Side-chain swaps in a nanobody designed against ParE

The target is the plasmid stabilization system protein ParE from Duganella sp. CF402: MVPSGNGAPAKLVIHWSPQAKQALSDTLLRIDQQDPRTSRLVLQRLERVLAVLAVRPELGTQVSRTGFRRFFIPKTGHYIDYRILGDEILISKWRRLTRRRKN

The starting binder is a 117-residue nanobody (VHH): QVQLVESGGGLVQAGDSLRLSCAASGRTSSIYSMGWFRQAPGKERERVASILVLVGITDYADSVKGRFTISRDNAKRTLYLQMNTLKPEDTAVYYCAAEDYDGNRYWGQGTQVTVSS

The two are predicted to dock like this:
């Protein structure tokens, strides 16, 4: 029997809160109106982050509330907030950064 | 590189239900969106429903909202369309479609749905 955690990390299941799902949907709709290729890139970058967090959920920075973590999605101007709940990750926020960054 | 095979079409009476299935194979890891389209004789192909694979966000044409439900079984790589309260206006060839992150679109062969009054 191969118990979980014996050298190969188990993948956590990712869930989205209704609020975070709606926020992402609003972002994708707004971007699609300007450039549909950009909306596909946003999703691709998000997918790469989620694949990493599914096996290494501790990589996000702990934020001021106990148990919540934040991870920036490269080149999108957005971040996610999430919690680790047993074998699951709950994405609670999808938010835009309030100031521009170089690159 | 992505193959899509539809099934579940047929002849039904108005008010009946049908469930369409679409089995996806090949390089499916690059697919960001899947959906169902339909084309009635003499009409342009129109989008019926779509789903973003990563997050499960769905969208529906106004003509099918509340009657049709798109869903996906990630483990089986199968897309479904549950069609309830069917109307003669739903008569069409239904196509499964997928779009990858590069913008390439893939189509199934189509399955006929005929709704008689």
């Amino acid at each position: 029997m191969v118990p979980s955690g014996n050298g190969a990390p188990a993948k956590l299941v990712i869930h989205w809160s209704p609020q975070a799902k709606q926020a992402l949907s609003d972002t994708l709709l707004r971007i699609d109106q300007q450039d549909p290729r950009t909306s596909r890139l946003v999703l691709q970058r998000l997918e790469r982050v989620l694949a990493v967090l599914a096996v290494r959920p501790e990589l996000g920075t702990q934020v001021s509330r106990t148990g919540f973590r934040r991870f920036f999605i490269p080149k999108t101007g957005h971040y996610i907030d999430y919690r680790i709940l047993g074998d699951e990750i709950l994405i609670s926020k999808w938010r835009r950064l309030t100031r521009r960054r170089k690159n | 590189q992505v193959q899509l095979v539809e099934s579940g079409g047929g002849l039904v009476q108005a008010g009946d239900s049908l469930r369409l299935s679409c089995a996806a194979s090949g390089r499916t890891s690059s697919i960001y969106s899947m959906g169902w389209f339909r084309q009635a004789p003499g009409k342009e192909r129109e989008r019926v429903a779509s789903i973003l694979v990563l997050v499960g966000i769905t969208d529906y044409a106004d003509s099918v909202k509340g009657r049709f439900t798109i869903s996906r079984d990630n483990a089986k790589r199968t897309l479904y369309l549950q069609m309830n309260t069917l109307k003669p206006e739903d008569t069409a060839v239904y196509y499964c479609a997928a779009e990858d992150y590069d913008g390439n679109r893939y189509w199934g062969q189509g399955t006929q749905v005929t709704v008689s009054s």

The site is mostly helical. It combines a hydrophobic surface (ParE Leu24, Leu28, Leu43, Leu46 and Leu50, plus Trp16 from a strand) with the polar Lys21, Ser25, Arg40, Gln44 and Glu47. The nanobody meets it with all three binding loops, CDR1, CDR2 and CDR3. Residues are numbered sequentially along each chain, without an antibody scheme. All structures and outcomes here are computed, and none has been confirmed by experiment.

Each variant is made from, and compared with, the best design so far, which at first is the starting binder.

1. How does I57R alter the predicted interaction with ParE? Result: It is greatly diminished, and the swap is dropped. Binder Ile57, in CDR2, lies against ParE Lys21, Leu24 and Ser25, whereas the variant cannot be placed reliably on the target. Arginine probably spoils a hydrophobic contact while bringing a positive charge near Lys21.

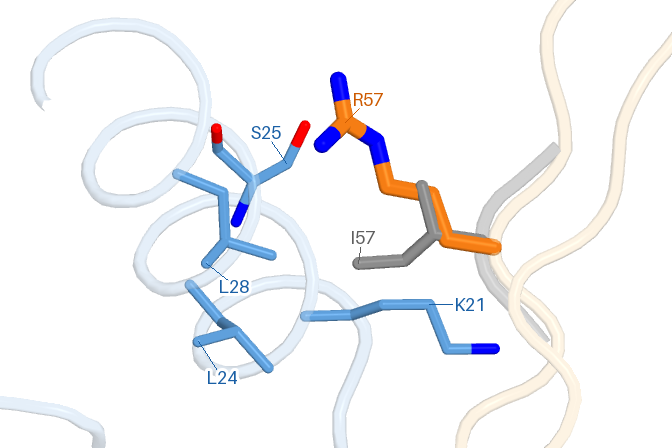
I57R laid onto the earlier pose, with the old side chain gray, the new one orange, and ParE Lys21, Leu24, Ser25 and Leu28 blue. These views use one predicted model apiece and draw its polar contacts as dashes; the text follows the consensus of the predictions, so the two can differ.

2. Is predicted binding stronger or weaker with V55L? Result: Much weaker, so valine stays. Binder Val55, in CDR2, nestles against ParE Trp16 and Leu24, and with leucine the binding position becomes uncertain. Both side chains are hydrophobic, which suggests that size or branching matters here.

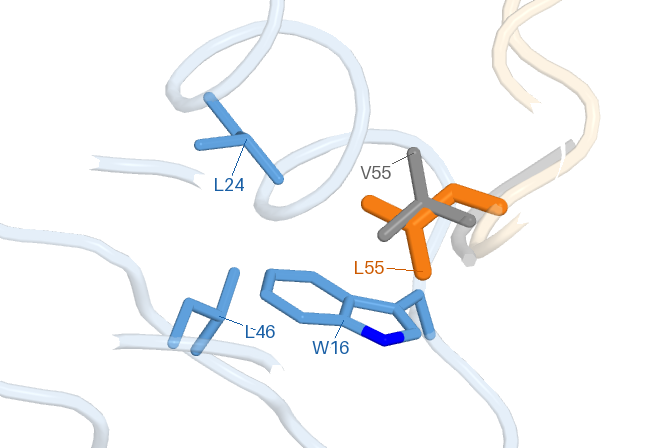
V55L beside ParE Trp16, Leu24 and Leu46.

3. Does Y32Q+G103E help or harm modelled binding? Result: It harms it badly, and neither swap is kept. Binder Tyr32, in CDR1, rests on ParE Arg40 and Leu43, while Gly103, in CDR3, only grazes Arg40. The variant has no dependable bound arrangement. Losing the aromatic ring, crowding the glycine position, or both could be responsible.

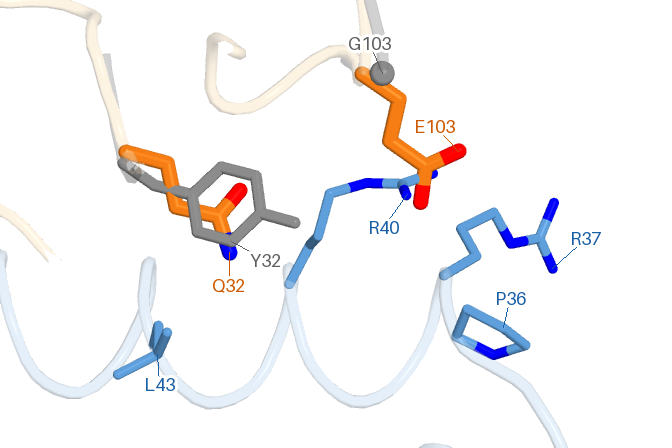
Y32Q+G103E laid onto the earlier pose, near ParE Pro36, Arg37, Arg40 and Leu43.

4. What does S29K+Y101H do to the computed interaction? Result: It sharply diminishes it, and the pair is discarded. Binder Ser29, in CDR1, hardly reaches ParE Glu47. Binder Tyr101, in CDR3, lies along ParE Leu43, Gln44 and Glu47, hydrogen bonds to Glu47 and makes a backbone hydrogen bond with Arg40. No reliable complex emerges after the swaps. The tyrosine is the likelier loss, though this pair cannot establish that.

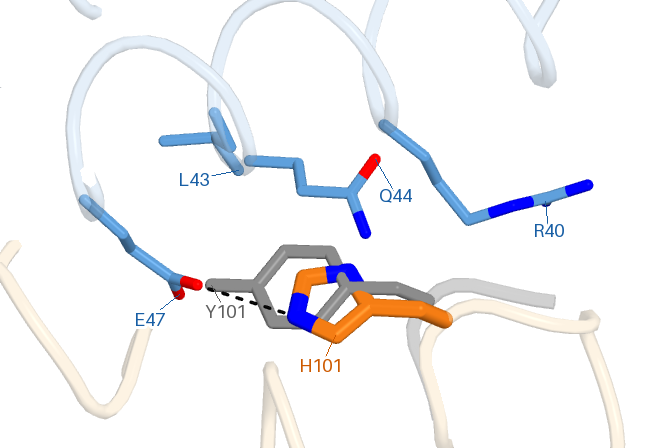
Y101H beside ParE Arg40, Leu43, Gln44 and Glu47.

5. Which word fits the expected binding of Y101T, stronger or weaker? Result: Weaker, by a wide margin, so tyrosine remains. This variant changes binder Tyr101 alone, and its placement is uncertain. Threonine has a hydroxyl but is probably too short to cover ParE Leu43 and Gln44 while reaching Glu47.

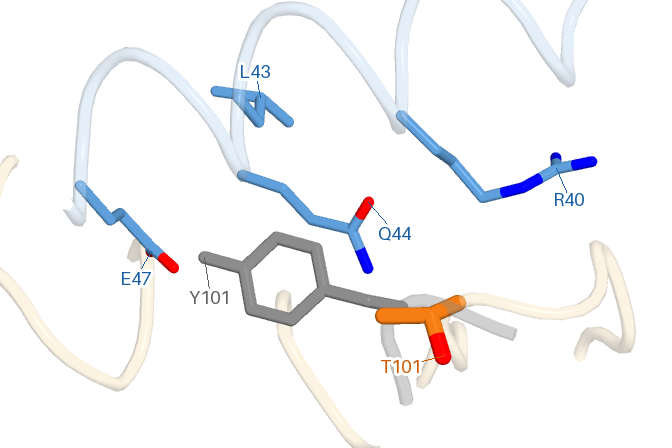
Y101T with ParE Arg40, Leu43, Gln44 and Glu47.

6. Is V55Y predicted to help or harm binding? Result: It harms it severely and is set aside. With tyrosine at binder position 55, the nanobody has no well-defined seat on the target. A large ring may not fit where valine meets ParE Trp16 and Leu24.

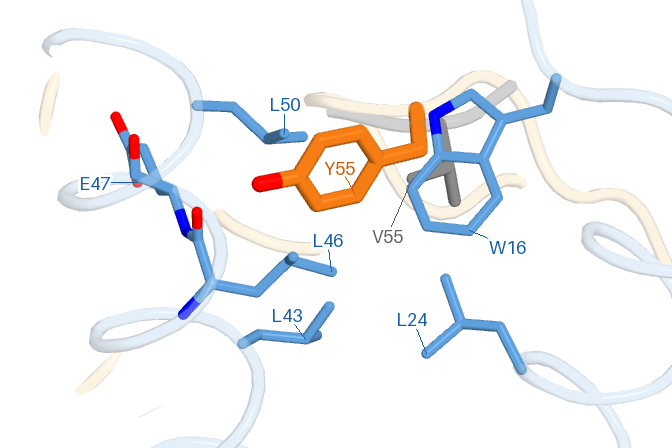
V55Y among ParE Trp16, Leu24, Leu43, Leu46, Glu47 and Leu50.

7. How does V55R change the modelled interaction? Result: It is greatly diminished, and valine is retained. Again no trustworthy complex forms. Arginine is long and charged, so it is plausibly a poor match in both size and chemistry for ParE Trp16 and Leu24.

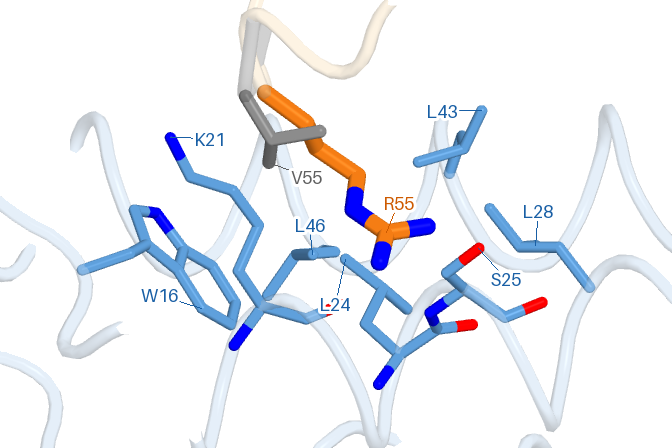
V55R laid onto the earlier pose, with ParE residues including Trp16, Lys21 and Leu24.

8. Does G103S make predicted binding stronger or weaker? Result: Weaker, so glycine stays. Binder Gly103 only brushes ParE Arg40, yet serine leaves the binding position in doubt. So faint a contact does not explain the loss. CDR3 may need a backbone shape that glycine adopts more easily.

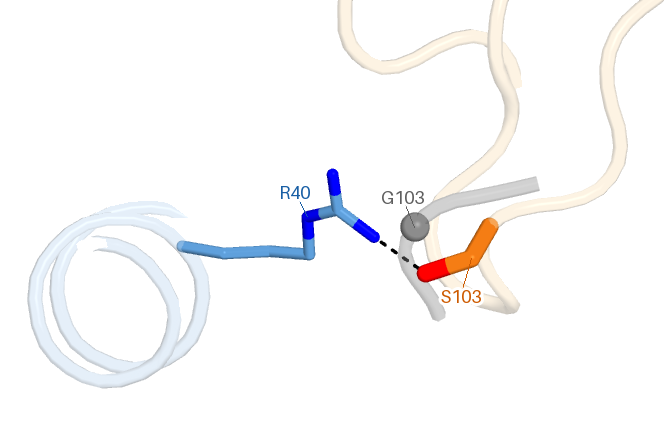
G103S near ParE Arg40.

9. Does Y101Q help or harm computed binding? Result: It harms it greatly and is dropped. The variant cannot be positioned with confidence. Glutamine can form hydrogen bonds but lacks the flat ring that binder Tyr101 lays across ParE Leu43, Gln44 and Glu47. Together with Y101T, this suggests that polarity alone is not enough.

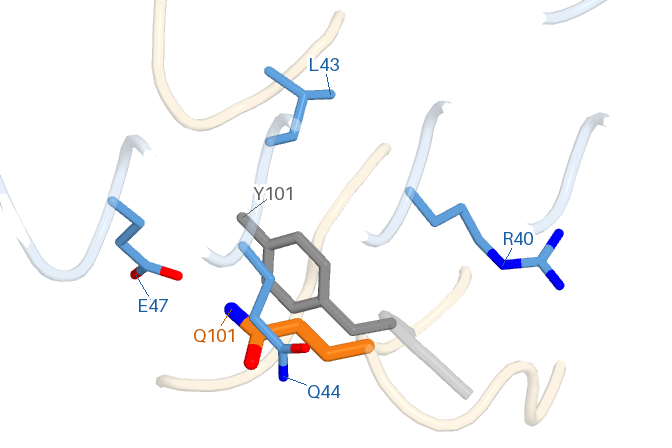
Y101Q laid onto the earlier pose, beside ParE Arg40, Leu43, Gln44 and Glu47.

10. How does I31V affect the predicted interaction? Result: It is enhanced, and this variant becomes the best design so far. Neither isoleucine nor valine at this CDR1 position keeps a lasting contact with ParE, so contacts do not account for the gain. The smaller side chain might help the loop settle around the neighboring binder Tyr32.

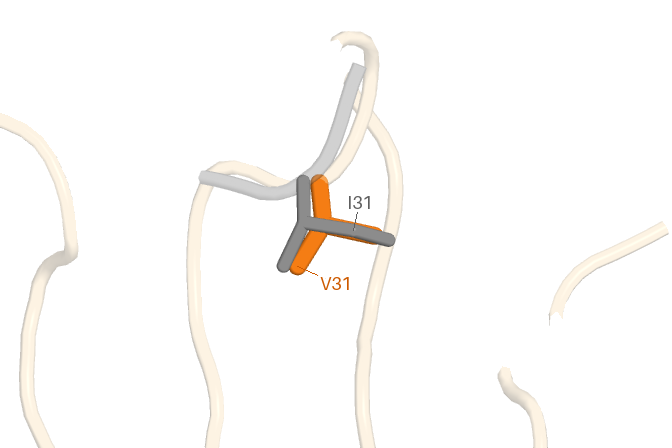
I31V, with no ParE residue close enough to be drawn.

11. Is modelled binding stronger or weaker with S30G+V53L? Result: Stronger, and both swaps are carried forward with I31V. Binder positions 30, in CDR1, and 53, in CDR2, make no persistent target contact before or after. An indirect effect on loop shape is possible, but neither swap can be credited separately.

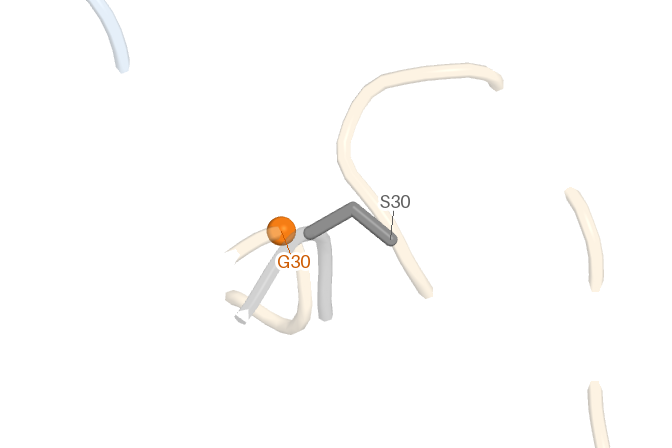
S30G, with no ParE residue near enough to show.

12. Is L52I+I57G expected to help or harm binding? Result: It harms it badly, and the pair is rejected. In CDR2, binder Leu52 touches ParE Leu43, and binder Ile57 covers ParE Lys21, Leu24 and Ser25. The variant has no reliable placement. One swap rearranges a hydrophobic side chain while the other removes one entirely, which seems the greater disturbance.

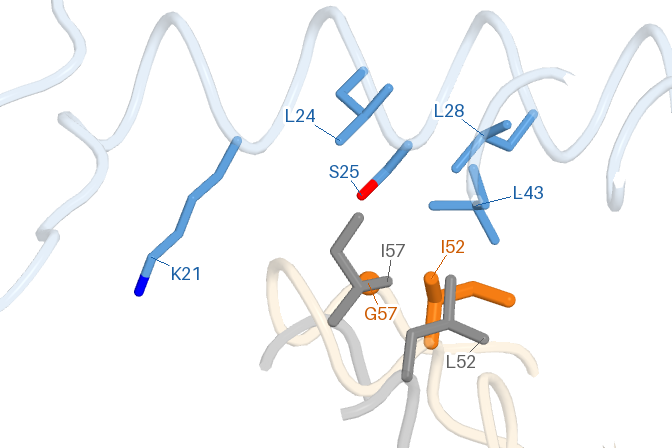
L52I+I57G with ParE Lys21, Leu24, Ser25, Leu28 and Leu43.

13. What does Y32D+L54G do to the modelled interaction? Result: It greatly diminishes it, and neither swap is kept. Binder Tyr32 leans on ParE Arg40 and Leu43, and binder Leu54, in CDR2, on ParE Leu46, Glu47 and Leu50. Without them the bound arrangement is uncertain. Lost nonpolar surface is a likely cause, though the share of each swap is unknown.

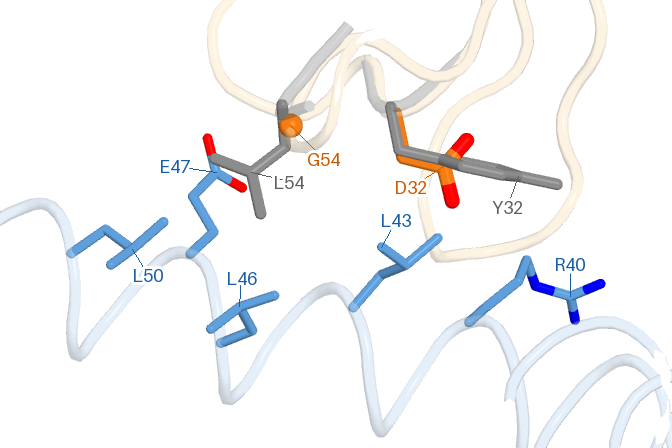
Y32D+L54G laid onto the earlier pose, with ParE Arg40, Leu43, Leu46, Glu47 and Leu50.

14. With L52I alone, is predicted binding stronger or weaker? Result: Stronger, and the swap joins the best design so far. Binder Ile52 meets ParE Leu43 as leucine does, and binder Val55 now also reaches ParE Lys21. Branching closer to the backbone may adjust how CDR2 sits. This outcome also points to I57G as the damaging swap in variant 12.

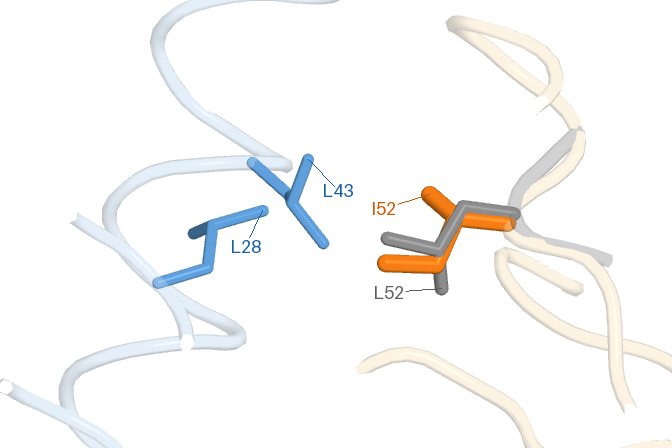
L52I beside ParE Leu28 and Leu43.

15. Does Y32W+G56E help or harm predicted binding? Result: It harms it, and both swaps are left behind. Binder Trp32 keeps tyrosine's contacts with ParE Arg40 and Leu43. In CDR2, Glu56 only skims ParE Lys21, as glycine does, and forms no salt bridge. Binder Val55 loses its contact with Lys21, hinting at a loop shift that either swap could cause.

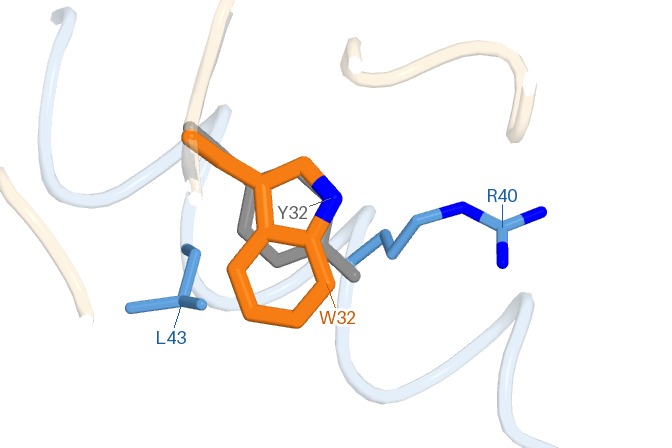
Y32W beside ParE Arg40 and Leu43.

16. How does D102E alter the computed interaction? Result: It leaves it essentially unaltered, so aspartate stays. At this CDR3 position, either acidic side chain makes only glancing contact with ParE Arg40. The extra length of glutamate appears to offer nothing.

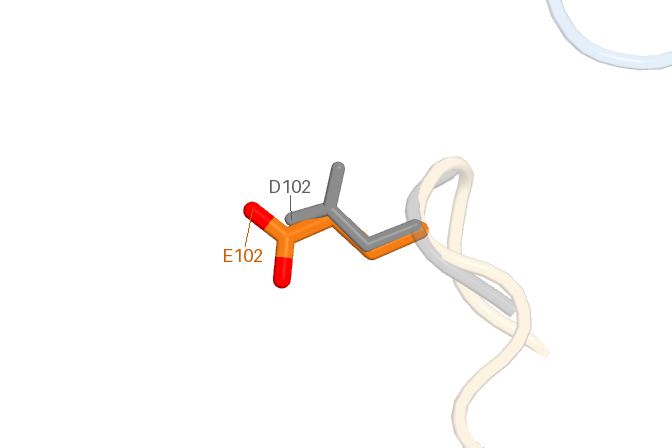
D102E, with no ParE residue close enough to be drawn.

17. Is expected binding stronger or weaker with D102T+G103R? Result: Much weaker, and the pair is discarded. Binder Thr102 gives up aspartate's faint contact with ParE Arg40, while binder Arg103 presses against Arg40, putting two positive charges together. Binder Tyr101 loses both its backbone hydrogen bond and its packing with Arg40. Repulsion and a distorted CDR3 are plausible causes, but the swaps are not tested separately.

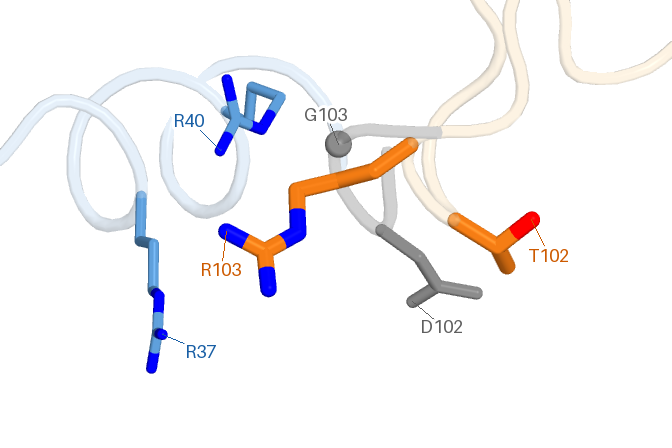
D102T+G103R near ParE Arg37 and Arg40.

18. Made on the present best design, does V55L help or harm modelled binding? Result: It harms it greatly, and valine stays. Binder Leu55 keeps valine's contacts with ParE Trp16, Lys21 and Leu24 and even adds a backbone hydrogen bond with Lys21. The contacts therefore do not explain the loss. As in variant 2, the larger side chain may fit less comfortably.

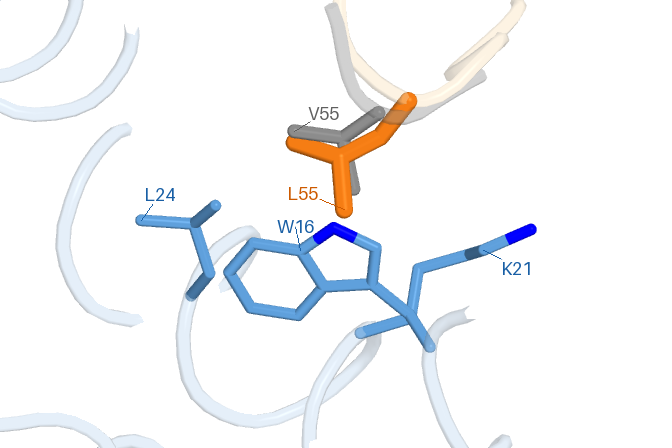
V55L beside ParE Trp16, Lys21 and Leu24.

19. What does S33A do to the predicted interaction? Result: It leaves it about the same and is not adopted. Neither serine nor alanine at this CDR1 position holds a steady contact with ParE, and the hydroxyl seems dispensable.

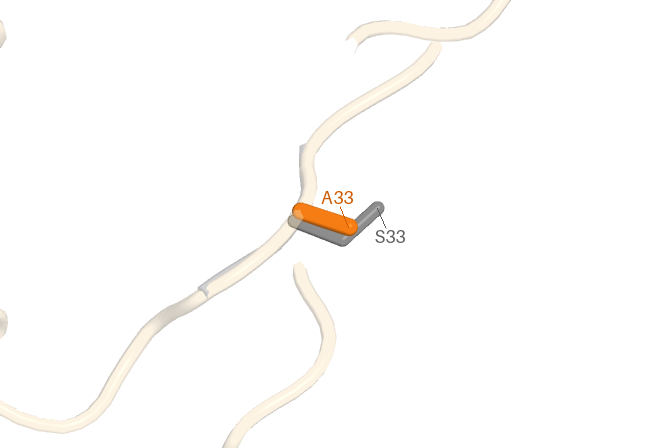
S33A, with no ParE residue near enough to show.

The best design overall carries S30G+I31V+L52I+V53L. It is predicted to bind far better than the starting nanobody, and its interface is modelled with confidence.

Its sequence is: QVQLVESGGGLVQAGDSLRLSCAASGRTSGVYSMGWFRQAPGKERERVASIILLVGITDYADSVKGRFTISRDNAKRTLYLQMNTLKPEDTAVYYCAAEDYDGNRYWGQGTQVTVSS

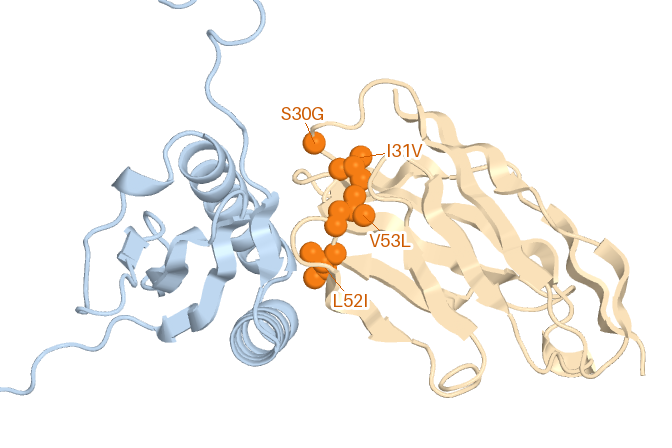
The final complex, with ParE pale blue, the nanobody pale orange, and the side chains that differ from the start as orange spheres.

Against ParE, the predictions favor a CDR2 that covers the hydrophobic surface with aliphatic side chains. Binder Ile52 meets target Leu43, and binder Leu54 meets target Leu46, Glu47 and Leu50. Binder Val55 sits against target Trp16, Lys21 and Leu24, and binder Ile57 against target Lys21, Leu24 and Ser25. Shape appears to matter as well as hydrophobicity, since isoleucine is preferred to leucine at 52, and valine to leucine at 55.

Around target Arg40 and Glu47, the predictions favor binder Tyr101, which combines an aromatic face with hydrogen bonding. The best design also keeps binder Tyr32 against target Arg40 and Leu43, and a salt bridge from binder Glu99 to Arg40. The case for some of these binder residues is less direct, because Glu99 is never varied and Tyr32 and Leu54 change only alongside other swaps.

The predictions argue against enlarging binder Val55, putting arginine or glycine at 57, trading Tyr101 for a smaller polar residue, or giving Gly103 a side chain. They favor keeping the main contacts and making modest changes in and beside them in CDR1 and CDR2, including at positions with no lasting contact with the target.